The target is a SAV-6107-like HEPN domain-containing protein from Corynebacterium nuruki, and the starting design is an 84-residue helical minibinder.

Target sequence: MDGAELGLLFTALASEFQGFSRDLHDETATEIMDLMTGLPLVLRSIAPMTAVQRRALNRGSATTRTVGEDFKLMGVSVWRLVQRAERERYPLWRRALDDVHRIRNASVHANRSSLASLIEEGLVTWARWQAAKTMIGELVLGMDGAVTAYLRSVAMAEYSGG

Starting design: MSASEKIIEAAKELLKLLKEGMPKSKAEDATLKKFFEAILDIEPEDIAEILEEVEDPELKEVIAEAFEEFGDFDDAEAAERAME

Structure prediction before any mutation:
């Protein structure tokens, strides 16, 4: 499989991650609305609906920066949550995500000298794509788990706090 | 070793590997876990002080880039602001 074909596979993987990130962000907004018991529905939805409406994920790629920014709009430090939950695996996941975005950018924008440089670095290979697919698959599960666990801990504190 | 000492040591190791001619992606892979171990224990509020303590501009840039690339949003914002 040549470098251009591999670049398209990394691009597809980036697109899958983008779809997941938007879905998790939507779900998180809904969960936050549900946690704000004791307020009228209109007031409960203002902040999470504004975060969804203004998010960078609506206009561009799901990068580490844009995902981090959009979750922070809802008060969720997603990358710290994932890192603390999966301390040993998280570095591998973030490295894979960064590589996927670098290759996607070089491939999608028809920047052939940039893609050739990444191929020369050894980042664009079948083996590295298979590893990236595995790492991104683990990352999305880790993100879902860490955010879900955090929101449950907040709900338990609100129920128990008085 | 404090978290600030850990990130400085990780950055020194990366620069050493690069100056010895290791390809950038390989040097980054070799130091990756050290950077993440340090970043986990550093709060965004402390990043400016850490960068001020480092006199070498090349080392300072490596540390700031690590926060921008591997930190959460607040880490990246603090590092960018400190490097203005």

The binder's helix 2 lies against target Gln83, Arg87, Tyr90, Pro91, Arg94 and Arg95. Helix 4 hydrogen-bonds to target Arg94, the following loop meets Trp79 and Arg80, and helix 5 reaches Arg65 and Lys72. Every structure and change in binding described here is computed, not measured. Each trial mutates the incumbent, the best binder so far, and is compared with it.

## Trial 1: Position 70

What does F70Y, an added hydroxyl in helix 4, do?

Prediction: Predicted affinity rises, and Tyr70 is carried forward. Both residues hydrogen-bond through their backbone to target Arg94, so the contacts leave the gain unexplained. A ring with a polar tip may suit these charged surroundings.

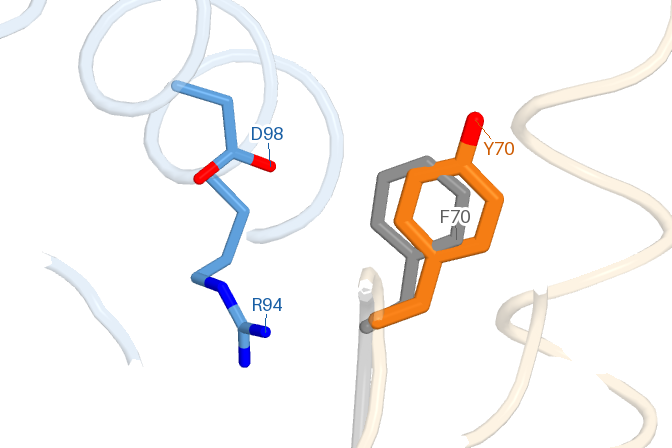
F70Y near target Arg94 and Asp98, with the old side chain gray, the new one orange and target residues blue. Each close-up shows one of several predicted models, with close polar atoms joined by dashes; some don't hold up in repeat predictions, and the text doesn't count them.

## Trial 2: Positions 69 and 70

How does helix 4 fare with E69L and Y70L?

Prediction: The variant scores far below the incumbent. Both original residues make backbone hydrogen bonds to target Arg94, whereas the mutant cannot be placed reliably. Leucines may be too nonpolar here, though neither can be blamed individually.

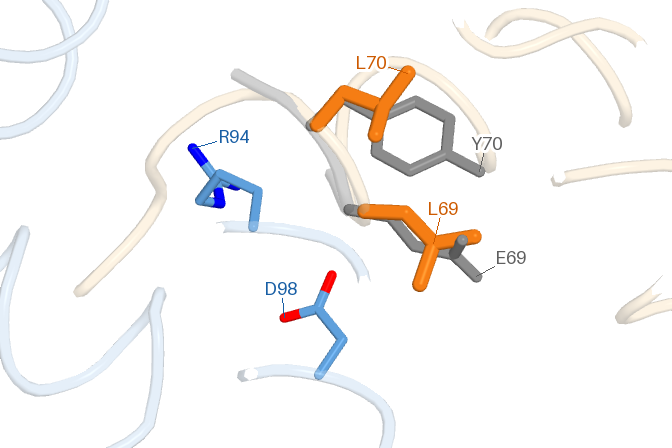
E69L and Y70L near target Arg94 and Asp98, with the variant laid onto the earlier pose.

## Trial 3: Positions 32 and 74

What follows from L32M in helix 2 with D74Y in helix 5?

Prediction: The calculation disfavors the pair. Leu32 rests on target Pro91 and Arg95, Met32 on Pro91 and Arg94. Tyr74 touches target Lys72 and Gly75 but lacks the aspartate's salt bridge to Lys72. The binder shifts, and its Glu28 loses a salt bridge to target Arg95. Either mutation could be responsible.

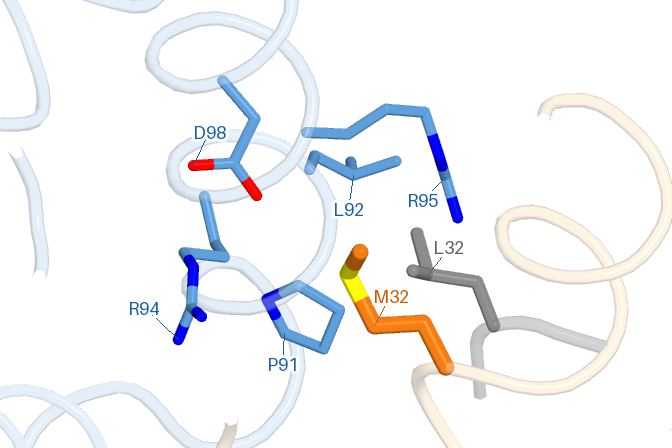
L32M among target Pro91, Leu92, Arg94, Arg95 and Asp98.

## Trial 4: Positions 42 and 73

What happens with I42W in a loop and F73K in helix 5?

Prediction: Predicted affinity falls steeply. The incumbent's Ile42 backbone bonds to target Arg80, and its Phe73 lies across target Arg65, Gly68, Glu69 and Lys72. The variant's placement is uncertain. Lysine may fit poorly between basic residues, or tryptophan may be too bulky.

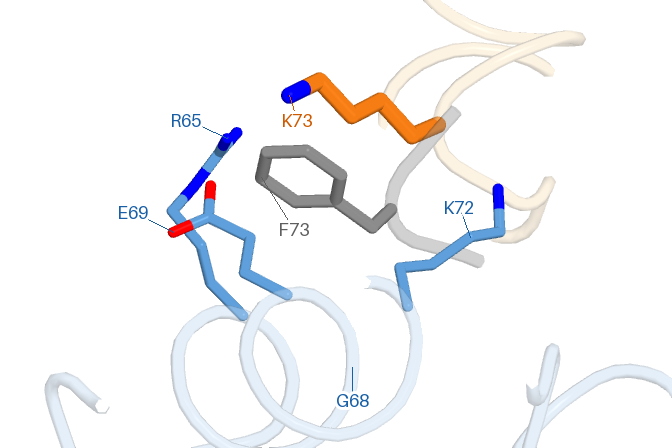
F73K beside target Arg65, Gly68, Glu69 and Lys72.

## Trial 5: Positions 72 and 75

How do D72E in the loop and D75L in helix 5 compare?

Prediction: Together they score well below the incumbent. Glu72 keeps the hydrogen bonds to the backbone of target Trp79 and Arg80, but no longer packs against Ser77 or Arg80. Leu75 only grazes that arginine, where Asp75 forms a salt bridge. Lost packing and lost charge pairing may both contribute.

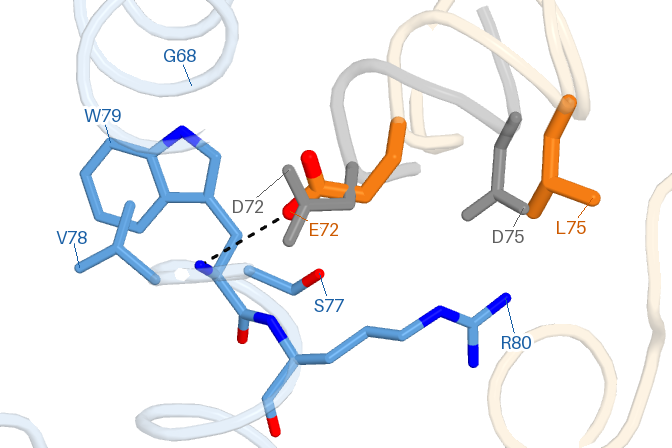
D72E and D75L near target Ser77, Trp79 and Arg80.

## Trial 6: Position 73

What does F73Y bring to helix 5?

Prediction: Predicted affinity is essentially unchanged, and Phe73 stays. Either ring covers target Arg65, Gly68, Glu69 and Lys72, and the hydroxyl apparently finds no partner.

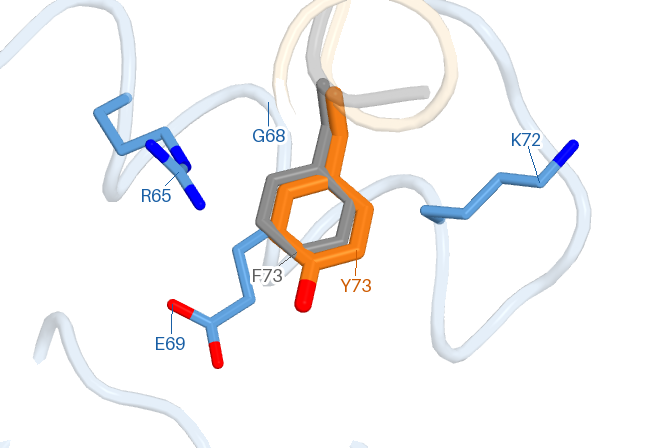
F73Y against target Arg65, Gly68, Glu69 and Lys72.

## Trial 7: Position 70

How does the smaller ring of Y70H fare?

Prediction: It is strongly disfavored by the calculation. His70 keeps the backbone bond to target Arg94 and even adds a hydrogen bond to Asp98. However, binder Leu32 leaves target Pro91, and binder Gly71 loses its bond to Arg94. The larger ring may help seat its neighbors.

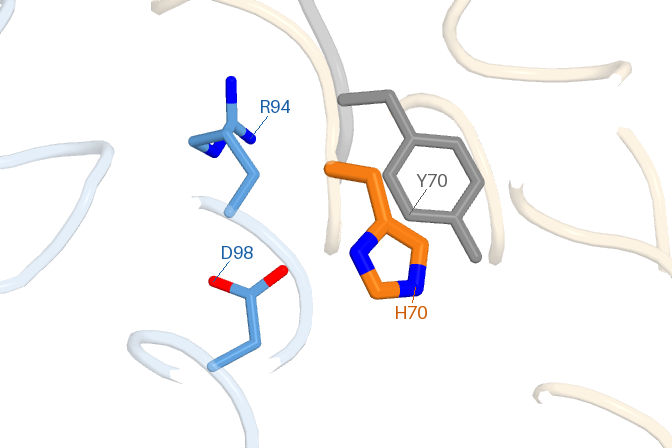
Y70H near target Arg94 and Asp98.

## Trial 8: Position 69

What comes of reversing a helix 4 charge with E69R?

Prediction: The mutant scores above the incumbent and replaces it. The binder's Glu69 starts out near the like-charged target Asp98. Arg69 packs against that aspartate and forms a salt bridge, retaining the backbone bond to Arg94. This pairing seems to outweigh the nearby positive charges of target Arg95 and Arg102. Elsewhere, helix 2 gains contact with target Glu121, while hydrogen bonds to Trp79, Arg80 and Gln83 lapse.

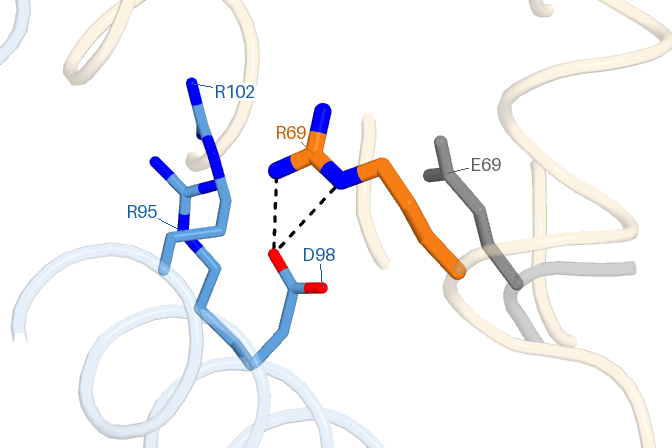
E69R among target Arg95, Asp98 and Arg102.

## Trial 9: Positions 70 and 80

What is the effect of Y70E with E80D in helix 5?

Prediction: Predicted affinity falls sharply. Tyr70 by now also hydrogen-bonds to target Arg95 and rests on Asp98; Glu70 exchanges its contacts for a salt bridge to Arg94. The shorter Asp80 loses the glutamate's bridge to target Arg65, and the binder moves. The new charge pair apparently cannot repay the combined losses.

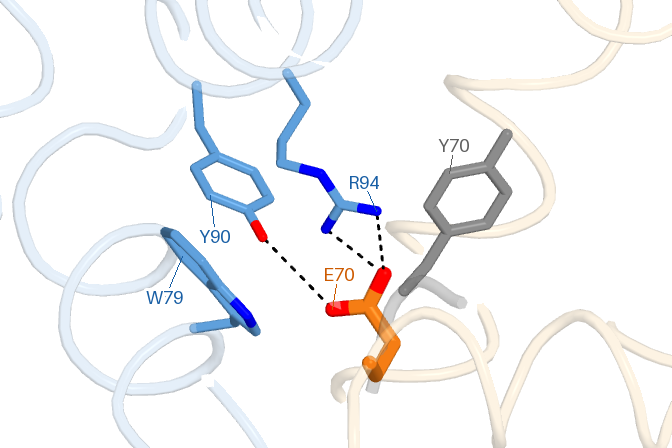
Y70E near target Trp79, Tyr90 and Arg94, with the old binder laid onto the new pose.

## Trial 10: Positions 28 and 73

Where do E28R in helix 2 and F73P lead?

Prediction: This variant lands far below the incumbent in the calculation. Glu28 pairs with target Arg95, whereas Arg28 loses that bridge and approaches the like-charged Arg102. Pro73 still touches target Gly68 and Glu69 but gives up Arg65. Repulsion and reduced packing are both plausible causes.

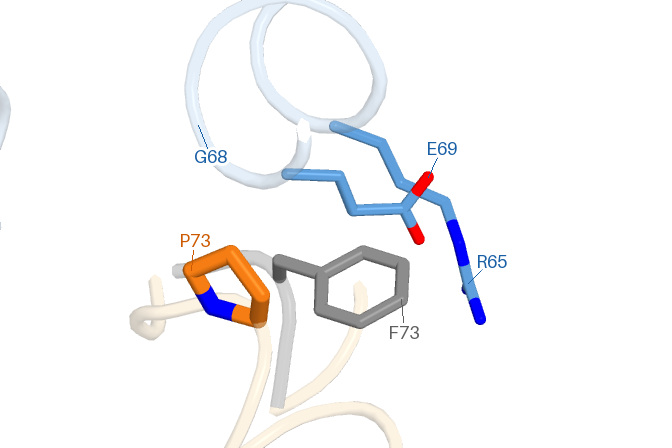
F73P beside target Arg65, Gly68 and Glu69.

## Trial 11: Position 40

How does helix 2 respond to L40Y?

Prediction: The calculation favors the tyrosine, which joins the incumbent. Leu40 at this stage touches only target Gln83, while Tyr40 also reaches Arg87. A flat ring probably offers more surface to these long polar side chains.

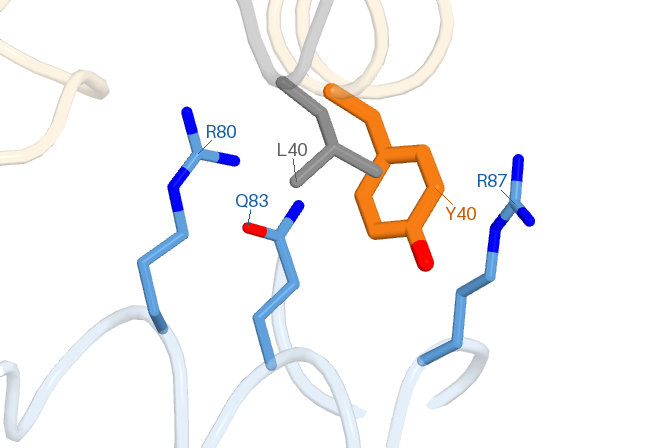
L40Y near target Arg80, Gln83 and Arg87.

## Trial 12: Positions 33 and 75

What do K33F in helix 2 and D75E do together?

Prediction: Predicted affinity rises, and both are kept. Lys33 only brushes target Glu88, whereas Phe33 settles on the nonpolar Pro91 and Leu92. Asp75 has drifted to the edge of contact with target Arg80, and the longer Glu75 restores the salt bridge. Binder Tyr40 also gains target Tyr90. The credit cannot be divided between the mutations.

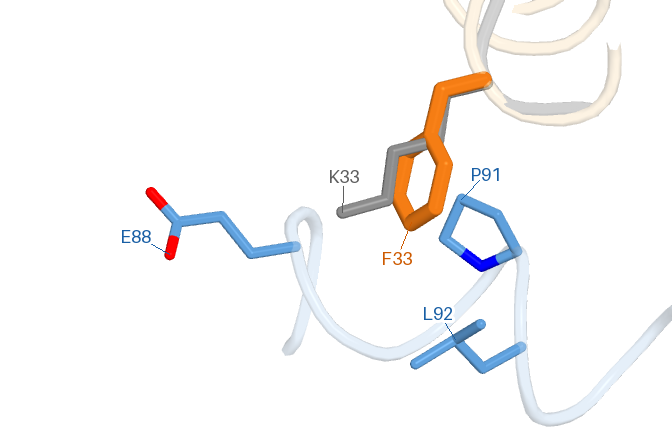
K33F near target Glu88, Pro91 and Leu92.

## Trial 13: Positions 36 and 71

What results from F36L in helix 2 with G71A in the loop?

Prediction: The pair is heavily disfavored by the calculation. Phe36 nestles against target Tyr90, Pro91 and Arg94, and the Gly71 backbone bonds to Arg94. No dependable binding position emerges for the mutant. Leucine may underfill the site, or alanine may strain the loop.

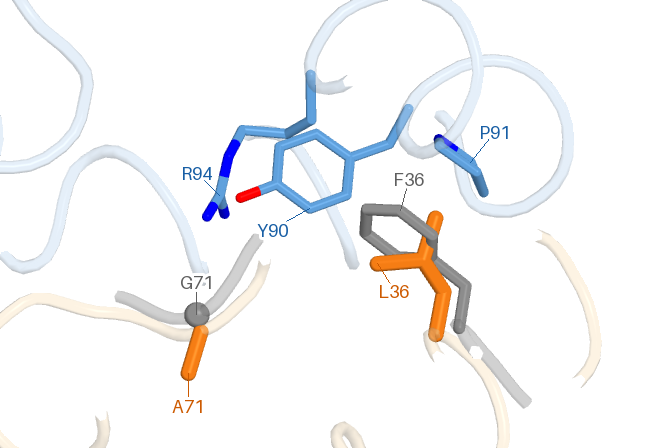
F36L and G71A near target Tyr90, Pro91 and Arg94.

## Trial 14: Position 33

What difference does F33Y make?

Prediction: It scores about level with the incumbent, so Phe33 remains. Tyr33 preserves the packing on target Pro91 and Leu92 and adds a hydrogen bond to the Glu88 backbone. That bond may merely replace one with water.

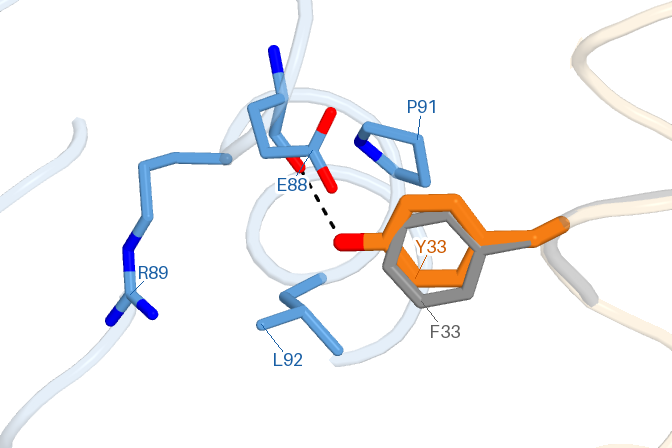
F33Y beside target Glu88, Arg89, Pro91 and Leu92.

## Trial 15: Position 69

How does the short side chain of R69D compare?

Prediction: Predicted affinity falls, and Arg69 stays. The backbone bond to target Arg94 survives, but the salt bridge with Asp98 gives way to neighboring negative charges. As in the glutamate comparison, Asp98 seems to prefer a positive partner.

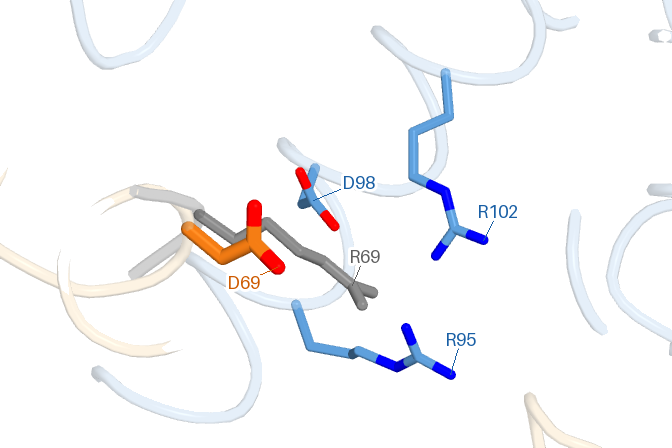
R69D among target Arg95, Asp98 and Arg102.

## Trial 16: Position 28

What happens when E28I removes a charge from helix 2?

Prediction: The variant scores below the incumbent and is set aside. Glu28 now forms salt bridges with target Arg95 and Arg102, despite lying near Glu121. Ile28 retains only the packing against Arg95, suggesting that the acid's attractions outweigh its repulsion.

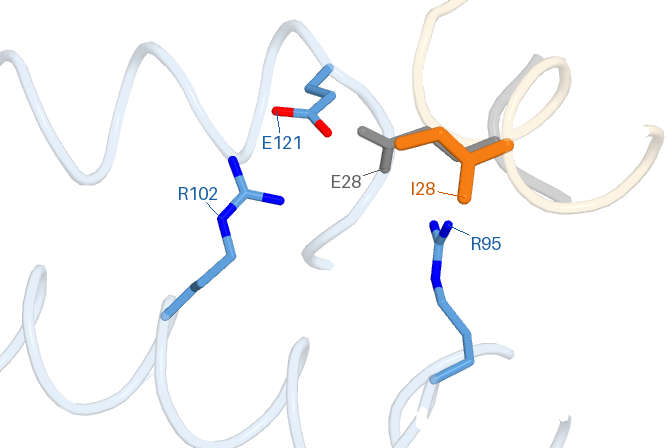
E28I near target Arg95, Arg102 and Glu121.

## What this target wants

The best design carries K33F, L40Y, E69R, F70Y and D75E, and its predicted affinity is far above that of the start.

Final design: MSASEKIIEAAKELLKLLKEGMPKSKAEDATLFKFFEAIYDIEPEDIAEILEEVEDPELKEVIAEAFERYGDFDEAEAAERAME

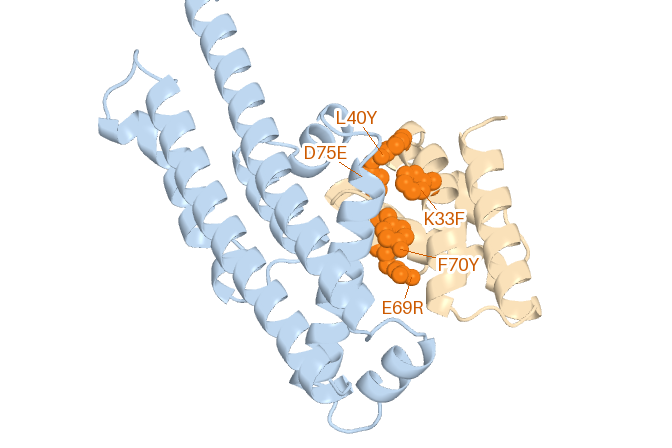
The final complex, with the target pale blue, the binder pale orange and side chains that differ from the start as orange spheres.

The predictions favor a helix 2 that covers the target from Gln83 to Arg95 with large side chains: Leu32, Phe36, phenylalanine or tyrosine at 33, and Tyr40. Next to it, the binder backbone from 69 to 71 holds target Arg94, with Arg69 pairing with Asp98 and tyrosine the preferred residue at 70. At binder position 73, phenylalanine and tyrosine serve equally.

Around this core, the modelled interface meets a largely basic target with acids. Binder Glu28 faces target Arg95 and Arg102, Asp29 faces Arg95 and Arg128, Asp72 and Glu75 face Arg80, Asp74 faces Lys72, and Glu80 faces Arg65.

The predictions argue against an acid at binder position 69, histidine at 70 and removing the charge at 28. Replacing the rings at 36 or 73, Gly71, or the acids of helix 5 with the other kinds of residue tried also looks risky, although that evidence comes only from paired mutations.